Designing a nanobody against a DUF2283 protein

The target is an archaeal DUF2283 domain-containing protein.

Target sequence: MNFSFDKIANALYIRFSNEKISNSDEIVEGIIIDYGKNDNILGVEILNYTERKLNLNDLVQMNSEELIPRLAQCL

Starting nanobody, numbered sequentially along the chain: QVQLQESGGGLVQAGGSLRLSCAVSGIFSRIRVLYWYRQAPGKQRELVAIIILDTIIFYADSAKGRFTISRDNTKNTVYLQMDNLKPEDTAVYYCNARENRDKYWGQGTQVTVSS

Computed backbone of the complex, before any changes:
């Protein structure tokens, strides 16, 4: 799992895989799931990151099945 | 093009159960994210549940422990099993799907829970 923060975009990118992104869905405002060719989840993009009051230490301990529901709650 | 049709609503006493269905026409296999929303009279529409790729599931706090979202890819249908219903669950329930930037809504099904 790889994390990168874009300070200019205020976006946190969480990558589970280096595979090329084939499709994306914005599941709720500002939370984007990236998919590969076979609809496998490659990563999550979190827009307006600093405004969401997320604890990064909690996020780094989660897999995709835990992480995505947690992020959907931050509506 | 995707079309959604809800069914299964009705009148039920508090503590009872209902199962809502959302039939999806069009190319169901391309729909990765499916939602249930509800709108009570005089209130804004609110999210109830999300299912992503059959396995990743989110519930709003009001639904946790009582409602179960599921997806049957052989019937092209999404379900909302609602147990231990309360009068505050009274609302029109909508299913919703997203494909890329496109949003698809059903017409809704009324759920009324009497005390």
């Amino acid at each position: 799992m790889n994390f990168s923060f874009d300070k200019i975009a205020n976006a946190l990118y969480i990558r589970f895989s280096n595979e090329k992104i084939s499709n994306s869905d914005e599941i709720v405002e500002g939370i984007i799931i990236d998919y590969g060719k076979n609809d496998n989840i490659l990563g999550v993009e979190i827009l307006n990151y600093t405004e969401r009051k997320l604890n990064l230490n909690d996020l780094v301990q989660m897999n995709s099945e835990e992480l995505i529901p947690r992020l959907a709650q931050c509506l | 093009q995707v079309q959604l049709q809800e069914s299964g609503g009705g009148l039920v006493q508090a503590g009872g159960s209902l199962r809502l269905s959302c039939a999806v026409s069009g190319i169901f296999s391309r729909i990765r994210v499916l939602y249930w929303y509800r709108q009570a009279p005089g209130k804004q529409r609110e999210l109830v549940a999300i299912i992503i790729l059959d396995t990743i599931i989110f519930y709003a706090d009001s639904a946790k422990g009582r409602f179960t979202i599921s997806r049957d890819n052989t019937k092209n249908t999404v379900y909302l099993q609602m147990d231990n219903l309360k009068p505050e669950d009274t609302a029109v329930y909508y299913c919703n799907a997203r494909e890329n930037r496109d949003k698809y809504w059903g017409q809704g099904t009324q759920v009324t829970v009497s005390s």

None of these binders was made or assayed, so every structure and effect on binding is a prediction.

What does the swap R32F do in the binder's CDR1 loop? The modelled interface deteriorates sharply. Arginine forms salt bridges with target D25 and D39 and lies against target N23 and Y35, whereas the phenylalanine mutant cannot be placed reliably. Removing a positive charge from between two acidic side chains is the likely cost.

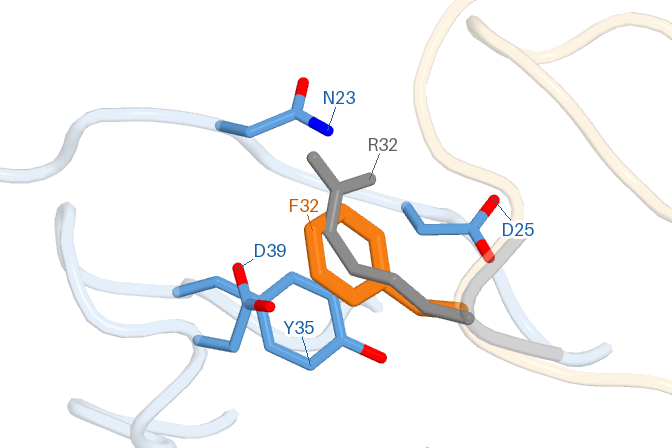
Binder R32F, with the old side chain gray, the new one orange and target N23, D25, Y35 and D39 blue. Only one of the repeated predictions is pictured each time, with dashes for its possible hydrogen bonds; the text goes by what most predictions agree on, which may be fewer bonds.

How does N100D, in CDR3, fare? It is predicted to be neutral, so the starting design stays. The backbone of binder N100 hydrogen-bonds to target D25, while aspartate only grazes target N23, S24 and D25. The contacts do not explain why losing that bond costs nothing evident.

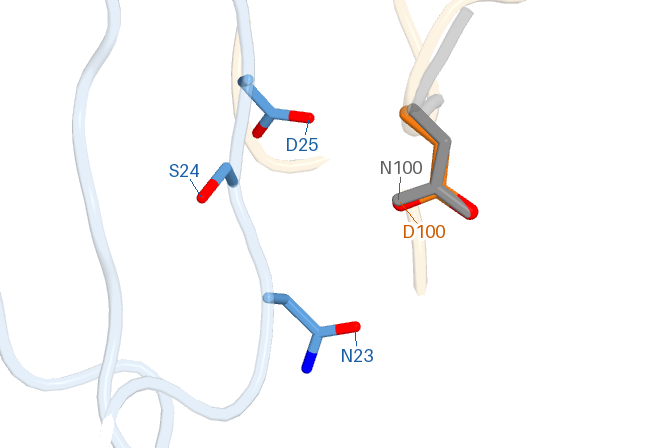
Binder N100D beside target N23, S24 and D25.

What about E99D, one position earlier? The mutant performs about as well as the starting design in silico and is set aside. Both side chains are acidic and only brush target D25, so shortening this one probably changes little.

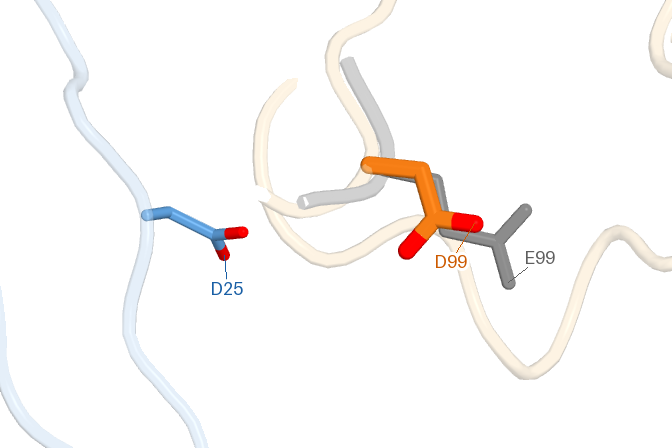
Binder E99D near target D25.

Does S29H in CDR1 make a difference? The prediction is essentially unchanged, and serine stays. Its faint contact with target D39 disappears, as does the packing of binder I56 against target E65. Histidine finds no lasting partner, suggesting a peripheral position.

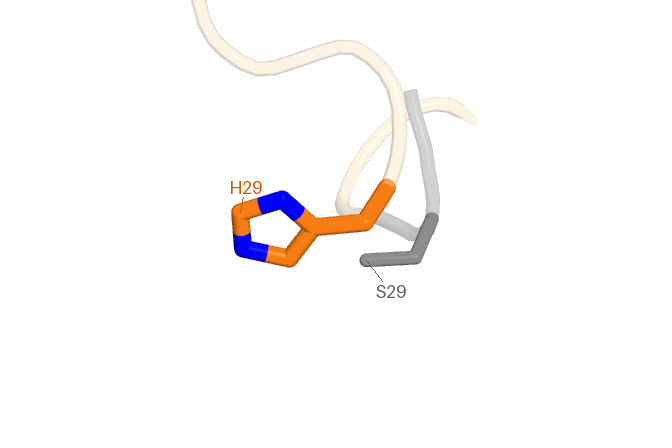
Binder S29H, with no target residue close enough to draw.

What follows from V33T, also in CDR1? The modelled interface improves, and this mutant becomes the best design so far. Valine rests against target D25 and I27, while threonine keeps the packing on I27 alone. A similarly sized but more polar side chain may better suit the boundary between an acidic residue and a hydrophobic one.

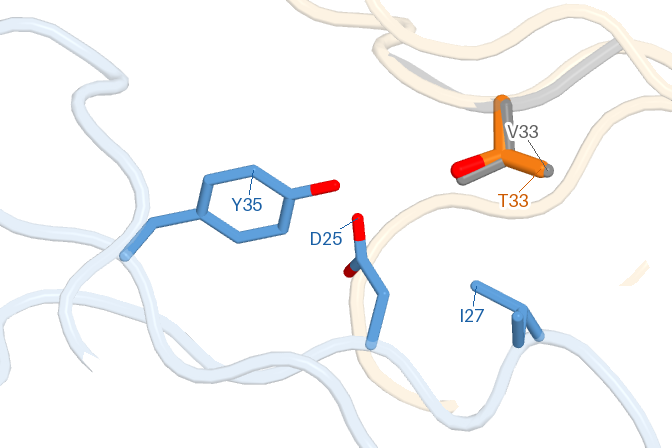
Binder V33T with target D25, I27 and Y35.

With T33 in place, what does E99N do? It is predicted to be beneficial and is carried forward. Position 99 still only skims target D25, but neighboring binder N100 gains packing and a hydrogen bond with target N23. Since aspartate made no difference earlier, removing negative charge near target D25 plausibly helps.

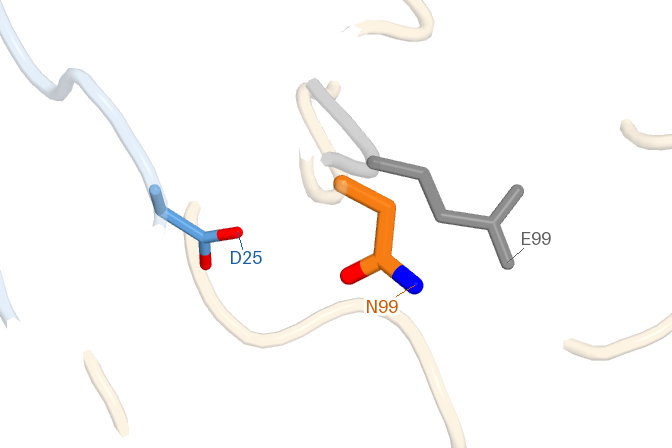
Binder E99N near target D25.

How does R32Y compare with the best design so far? It underperforms badly in silico. Tyrosine keeps arginine's packing partners and hydrogen-bonds to target N23 and D39, and binder T33 gains a bond to target D25. However, both salt bridges vanish, and binder N100 loses its packing on target N23 and its backbone bond to D25. Neutral hydrogen bonds apparently cannot replace the charged pairs.

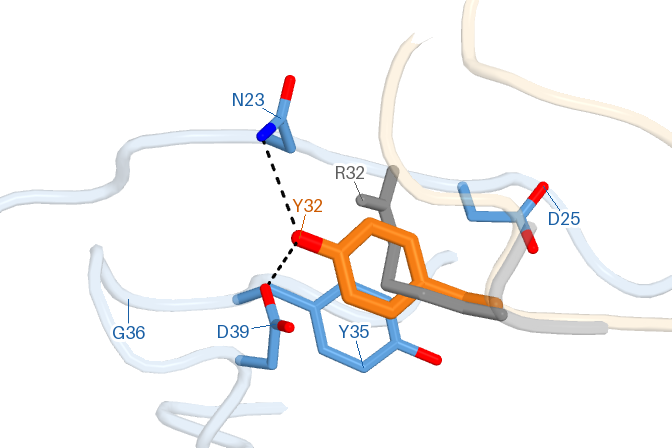
Binder R32Y among target N23, D25, Y35, G36 and D39.

What happens with N100G in CDR3? The swap is predicted to be deleterious. Glycine preserves the backbone bond to target D25 but gives up asparagine's packing on target N23 and its hydrogen bonds to N23 and the S24 backbone. Those losses, perhaps with added loop flexibility, could account for the decline.

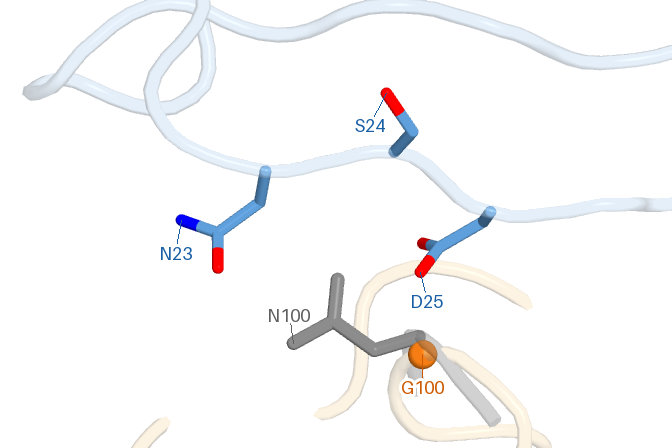
Binder N100G beside target N23, S24 and D25.

And N99F, next door? The modelled interface deteriorates greatly. Asparagine lightly touches target D25, whereas phenylalanine makes no stable contact. Binder N100 loses its packing on target N23 and its backbone bond to D25, and binder R32 trades packing for a hydrogen bond at target N23. The bulky ring may act indirectly, by unsettling the loop.

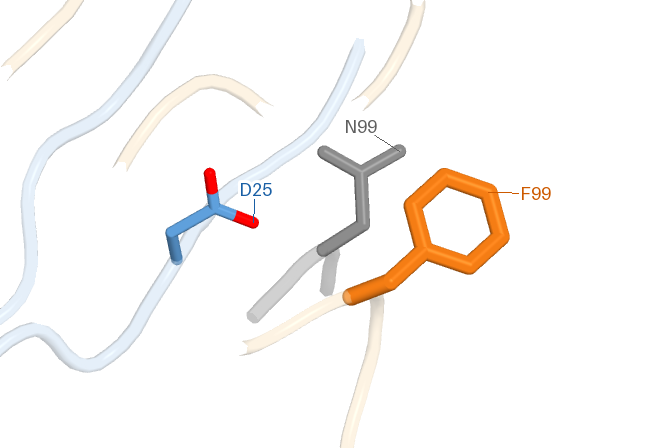
Binder N99F near target D25.

Turning to CDR2, what is the effect of L53P? It is predicted to be strongly deleterious. Leucine sits against target Y35 and I41, while proline meets Y35 and D39. Binder T33 gains packing on target I27, but binder N100 loses its hold on target N23. Losing the hydrophobic contact with I41 probably matters, and proline may also distort the backbone.

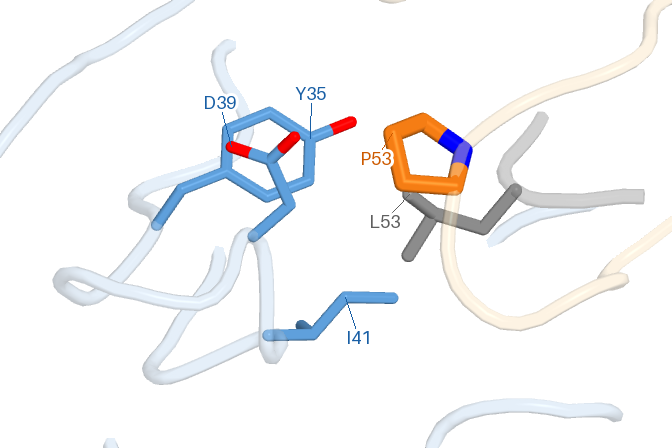
Binder L53P with target Y35, D39 and I41.

Back in CDR1, how does R32H perform? This mutant underperforms in silico. Histidine still lies against target Y35 and D39, but it loses the packing on target N23 and offers D25 and D39 hydrogen bonds in place of salt bridges. Being shorter and mostly uncharged, it seems only a partial substitute.

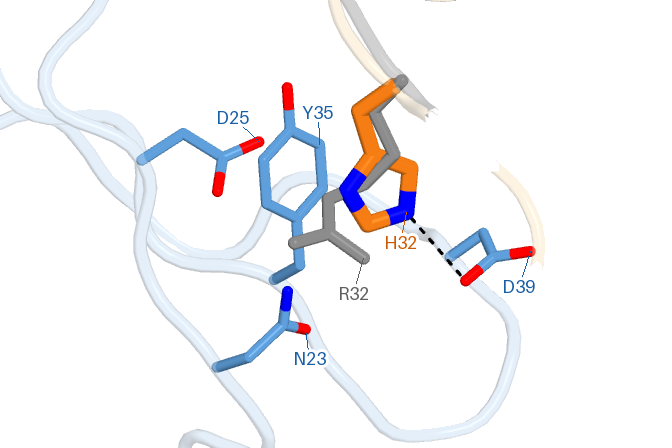
Binder R32H among target N23, D25, Y35 and D39.

What does I52G do in CDR2? The modelled interface deteriorates severely. Isoleucine nestles against target I27 and I33, and with glycine no dependable binding arrangement emerges. This suggests that covering these hydrophobic strand residues helps anchor the nanobody.

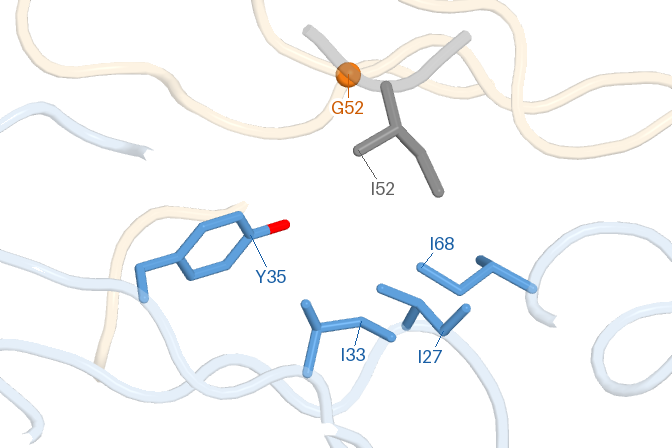
Binder I52G with target I27, I33, Y35 and I68.

What comes of F58I, further along CDR2? It outperforms the best design so far in silico, and the swap joins V33T and E99N. Phenylalanine contacts P69, A72 and Q73 on a target helix, whereas isoleucine contacts only P69 and A72. The smaller hydrophobic side chain may fit more comfortably, though the contacts alone do not explain the gain.

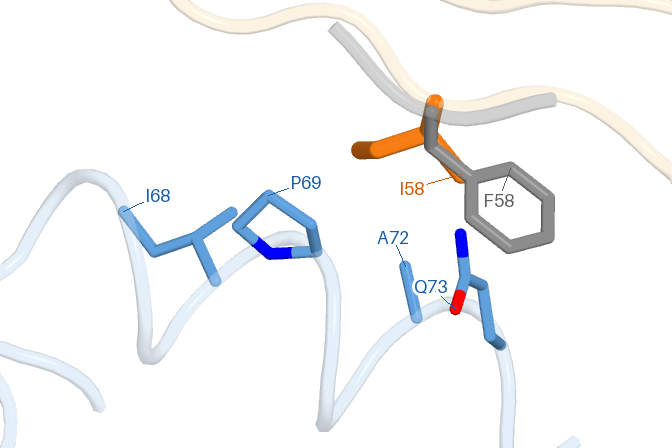
Binder F58I beside target I68, P69, A72 and Q73.

On this new background, how does T33L fare? The modelled interface deteriorates. Threonine now only grazes target D25, I27 and Y35, while leucine presses against D25 and I27, as valine did. Both comparisons suggest that nonpolar bulk against the charged D25 is unwelcome, even when it adds contact.

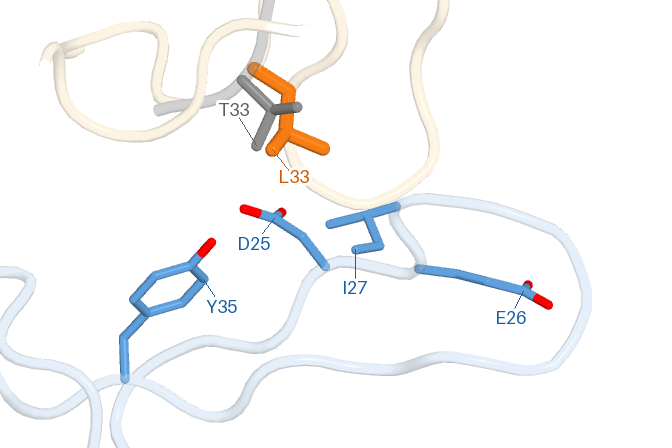
Binder T33L with target D25, E26, I27 and Y35.

What about L53F in CDR2? The mutant underperforms by a wide margin in silico. Like proline, phenylalanine keeps target Y35 but exchanges I41 for D39, and here binder I52 also loses contact with target I33. The site appears to need leucine's shape as well as its hydrophobicity.

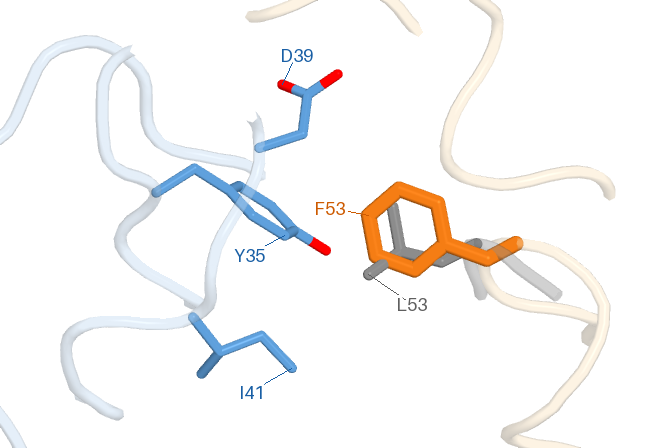
Binder L53F with target Y35, D39 and I41.

How does the design respond to R32K? The swap is predicted to be deleterious. Lysine retains packing on target Y35 and D39 and the salt bridge to D39, but loses the bridge to target D25 and the packing on N23. Charge alone seems insufficient, probably because arginine's broad guanidinium group can span both acids.

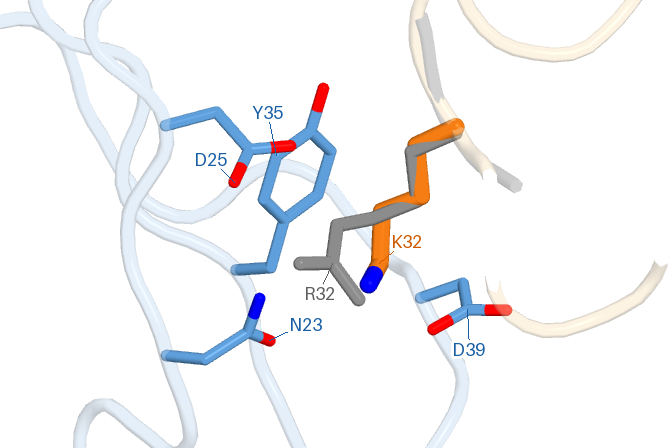
Binder R32K among target N23, D25, Y35 and D39.

What is the effect of I50E in CDR2? The modelled interface deteriorates steeply. Isoleucine only brushes target V28, and glutamate brushes target I27 and V28, so the contacts explain little. Placing a charge beside hydrophobic residues may be costly, or the swap may disturb the nanobody's own packing.

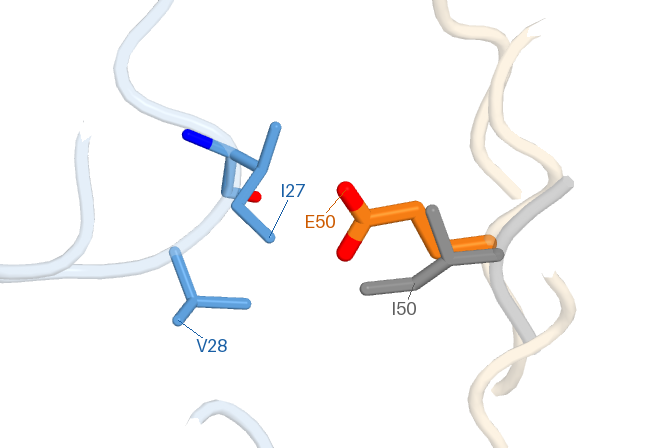
Binder I50E near target I27 and V28.

What happens with Y35D in the binder's CDR1? It is predicted to be highly deleterious. Tyrosine leans on target I27 and hydrogen-bonds to its backbone, while aspartate holds no steady contact. Binder R32 also loses packing on target N23, binder I52 on target I33, and binder N100 its backbone bond to target D25. The tyrosine may therefore help seat all three loops.

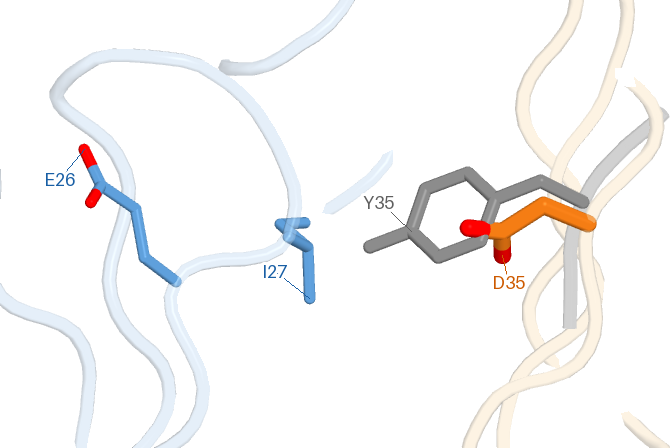
Binder Y35D beside target E26 and I27.

Does R32F behave differently now that T33, I58 and N99 are present? No, it again underperforms heavily in silico. Phenylalanine keeps none of arginine's salt bridges or packing. Binder T33 gains a hydrogen bond to target D25, but binder N100 loses its own, and the design appears still to depend on arginine.

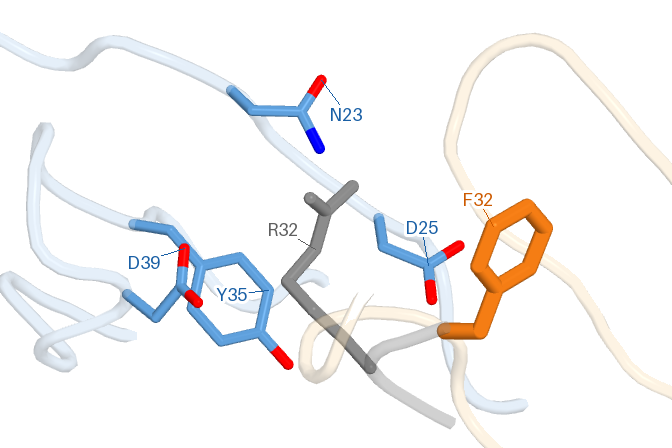
Binder R32F among target N23, D25, Y35 and D39.

The best design overall carries V33T, F58I and E99N. It far outperforms the starting nanobody in silico, and its interface is predicted with moderate confidence.

Final sequence: QVQLQESGGGLVQAGGSLRLSCAVSGIFSRIRTLYWYRQAPGKQRELVAIIILDTIIIYADSAKGRFTISRDNTKNTVYLQMDNLKPEDTAVYYCNARNNRDKYWGQGTQVTVSS

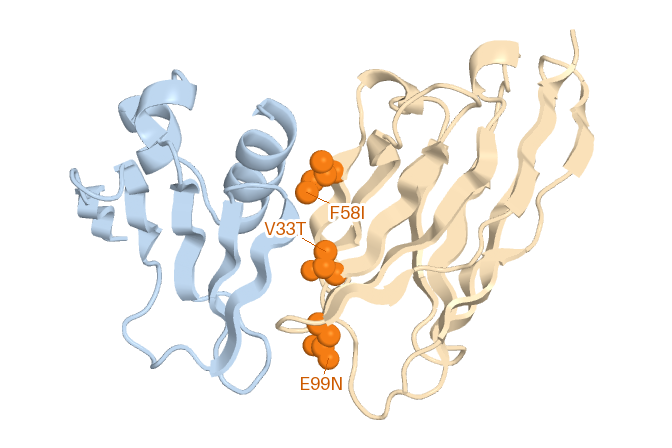
The final complex, with the target pale blue, the binder pale orange and the side chains from V33T, F58I and E99N as orange spheres.

For this target, the predictions favor arginine at binder position 32, bridging target D25 and D39, and tyrosine at binder position 35, engaging target I27 and its backbone. They favor aliphatic side chains in CDR2, with binder I52 against target I27 and I33, binder L53 against target Y35 and I41, and binder I58 against target P69 and A72. Binder I56 also lies on target E65, I68 and P69, although no swap tests it.

Near target D25, the predictions favor modest, polar side chains: threonine at binder position 33 and asparagine at 99 and 100, with aspartate tolerated at 100 in the starting design. They disfavor aromatic residues or lysine at binder position 32, nonpolar bulk at 33 or 99, acidic residues at 35 or 50, glycine at 52 or 100, and proline or phenylalanine at 53.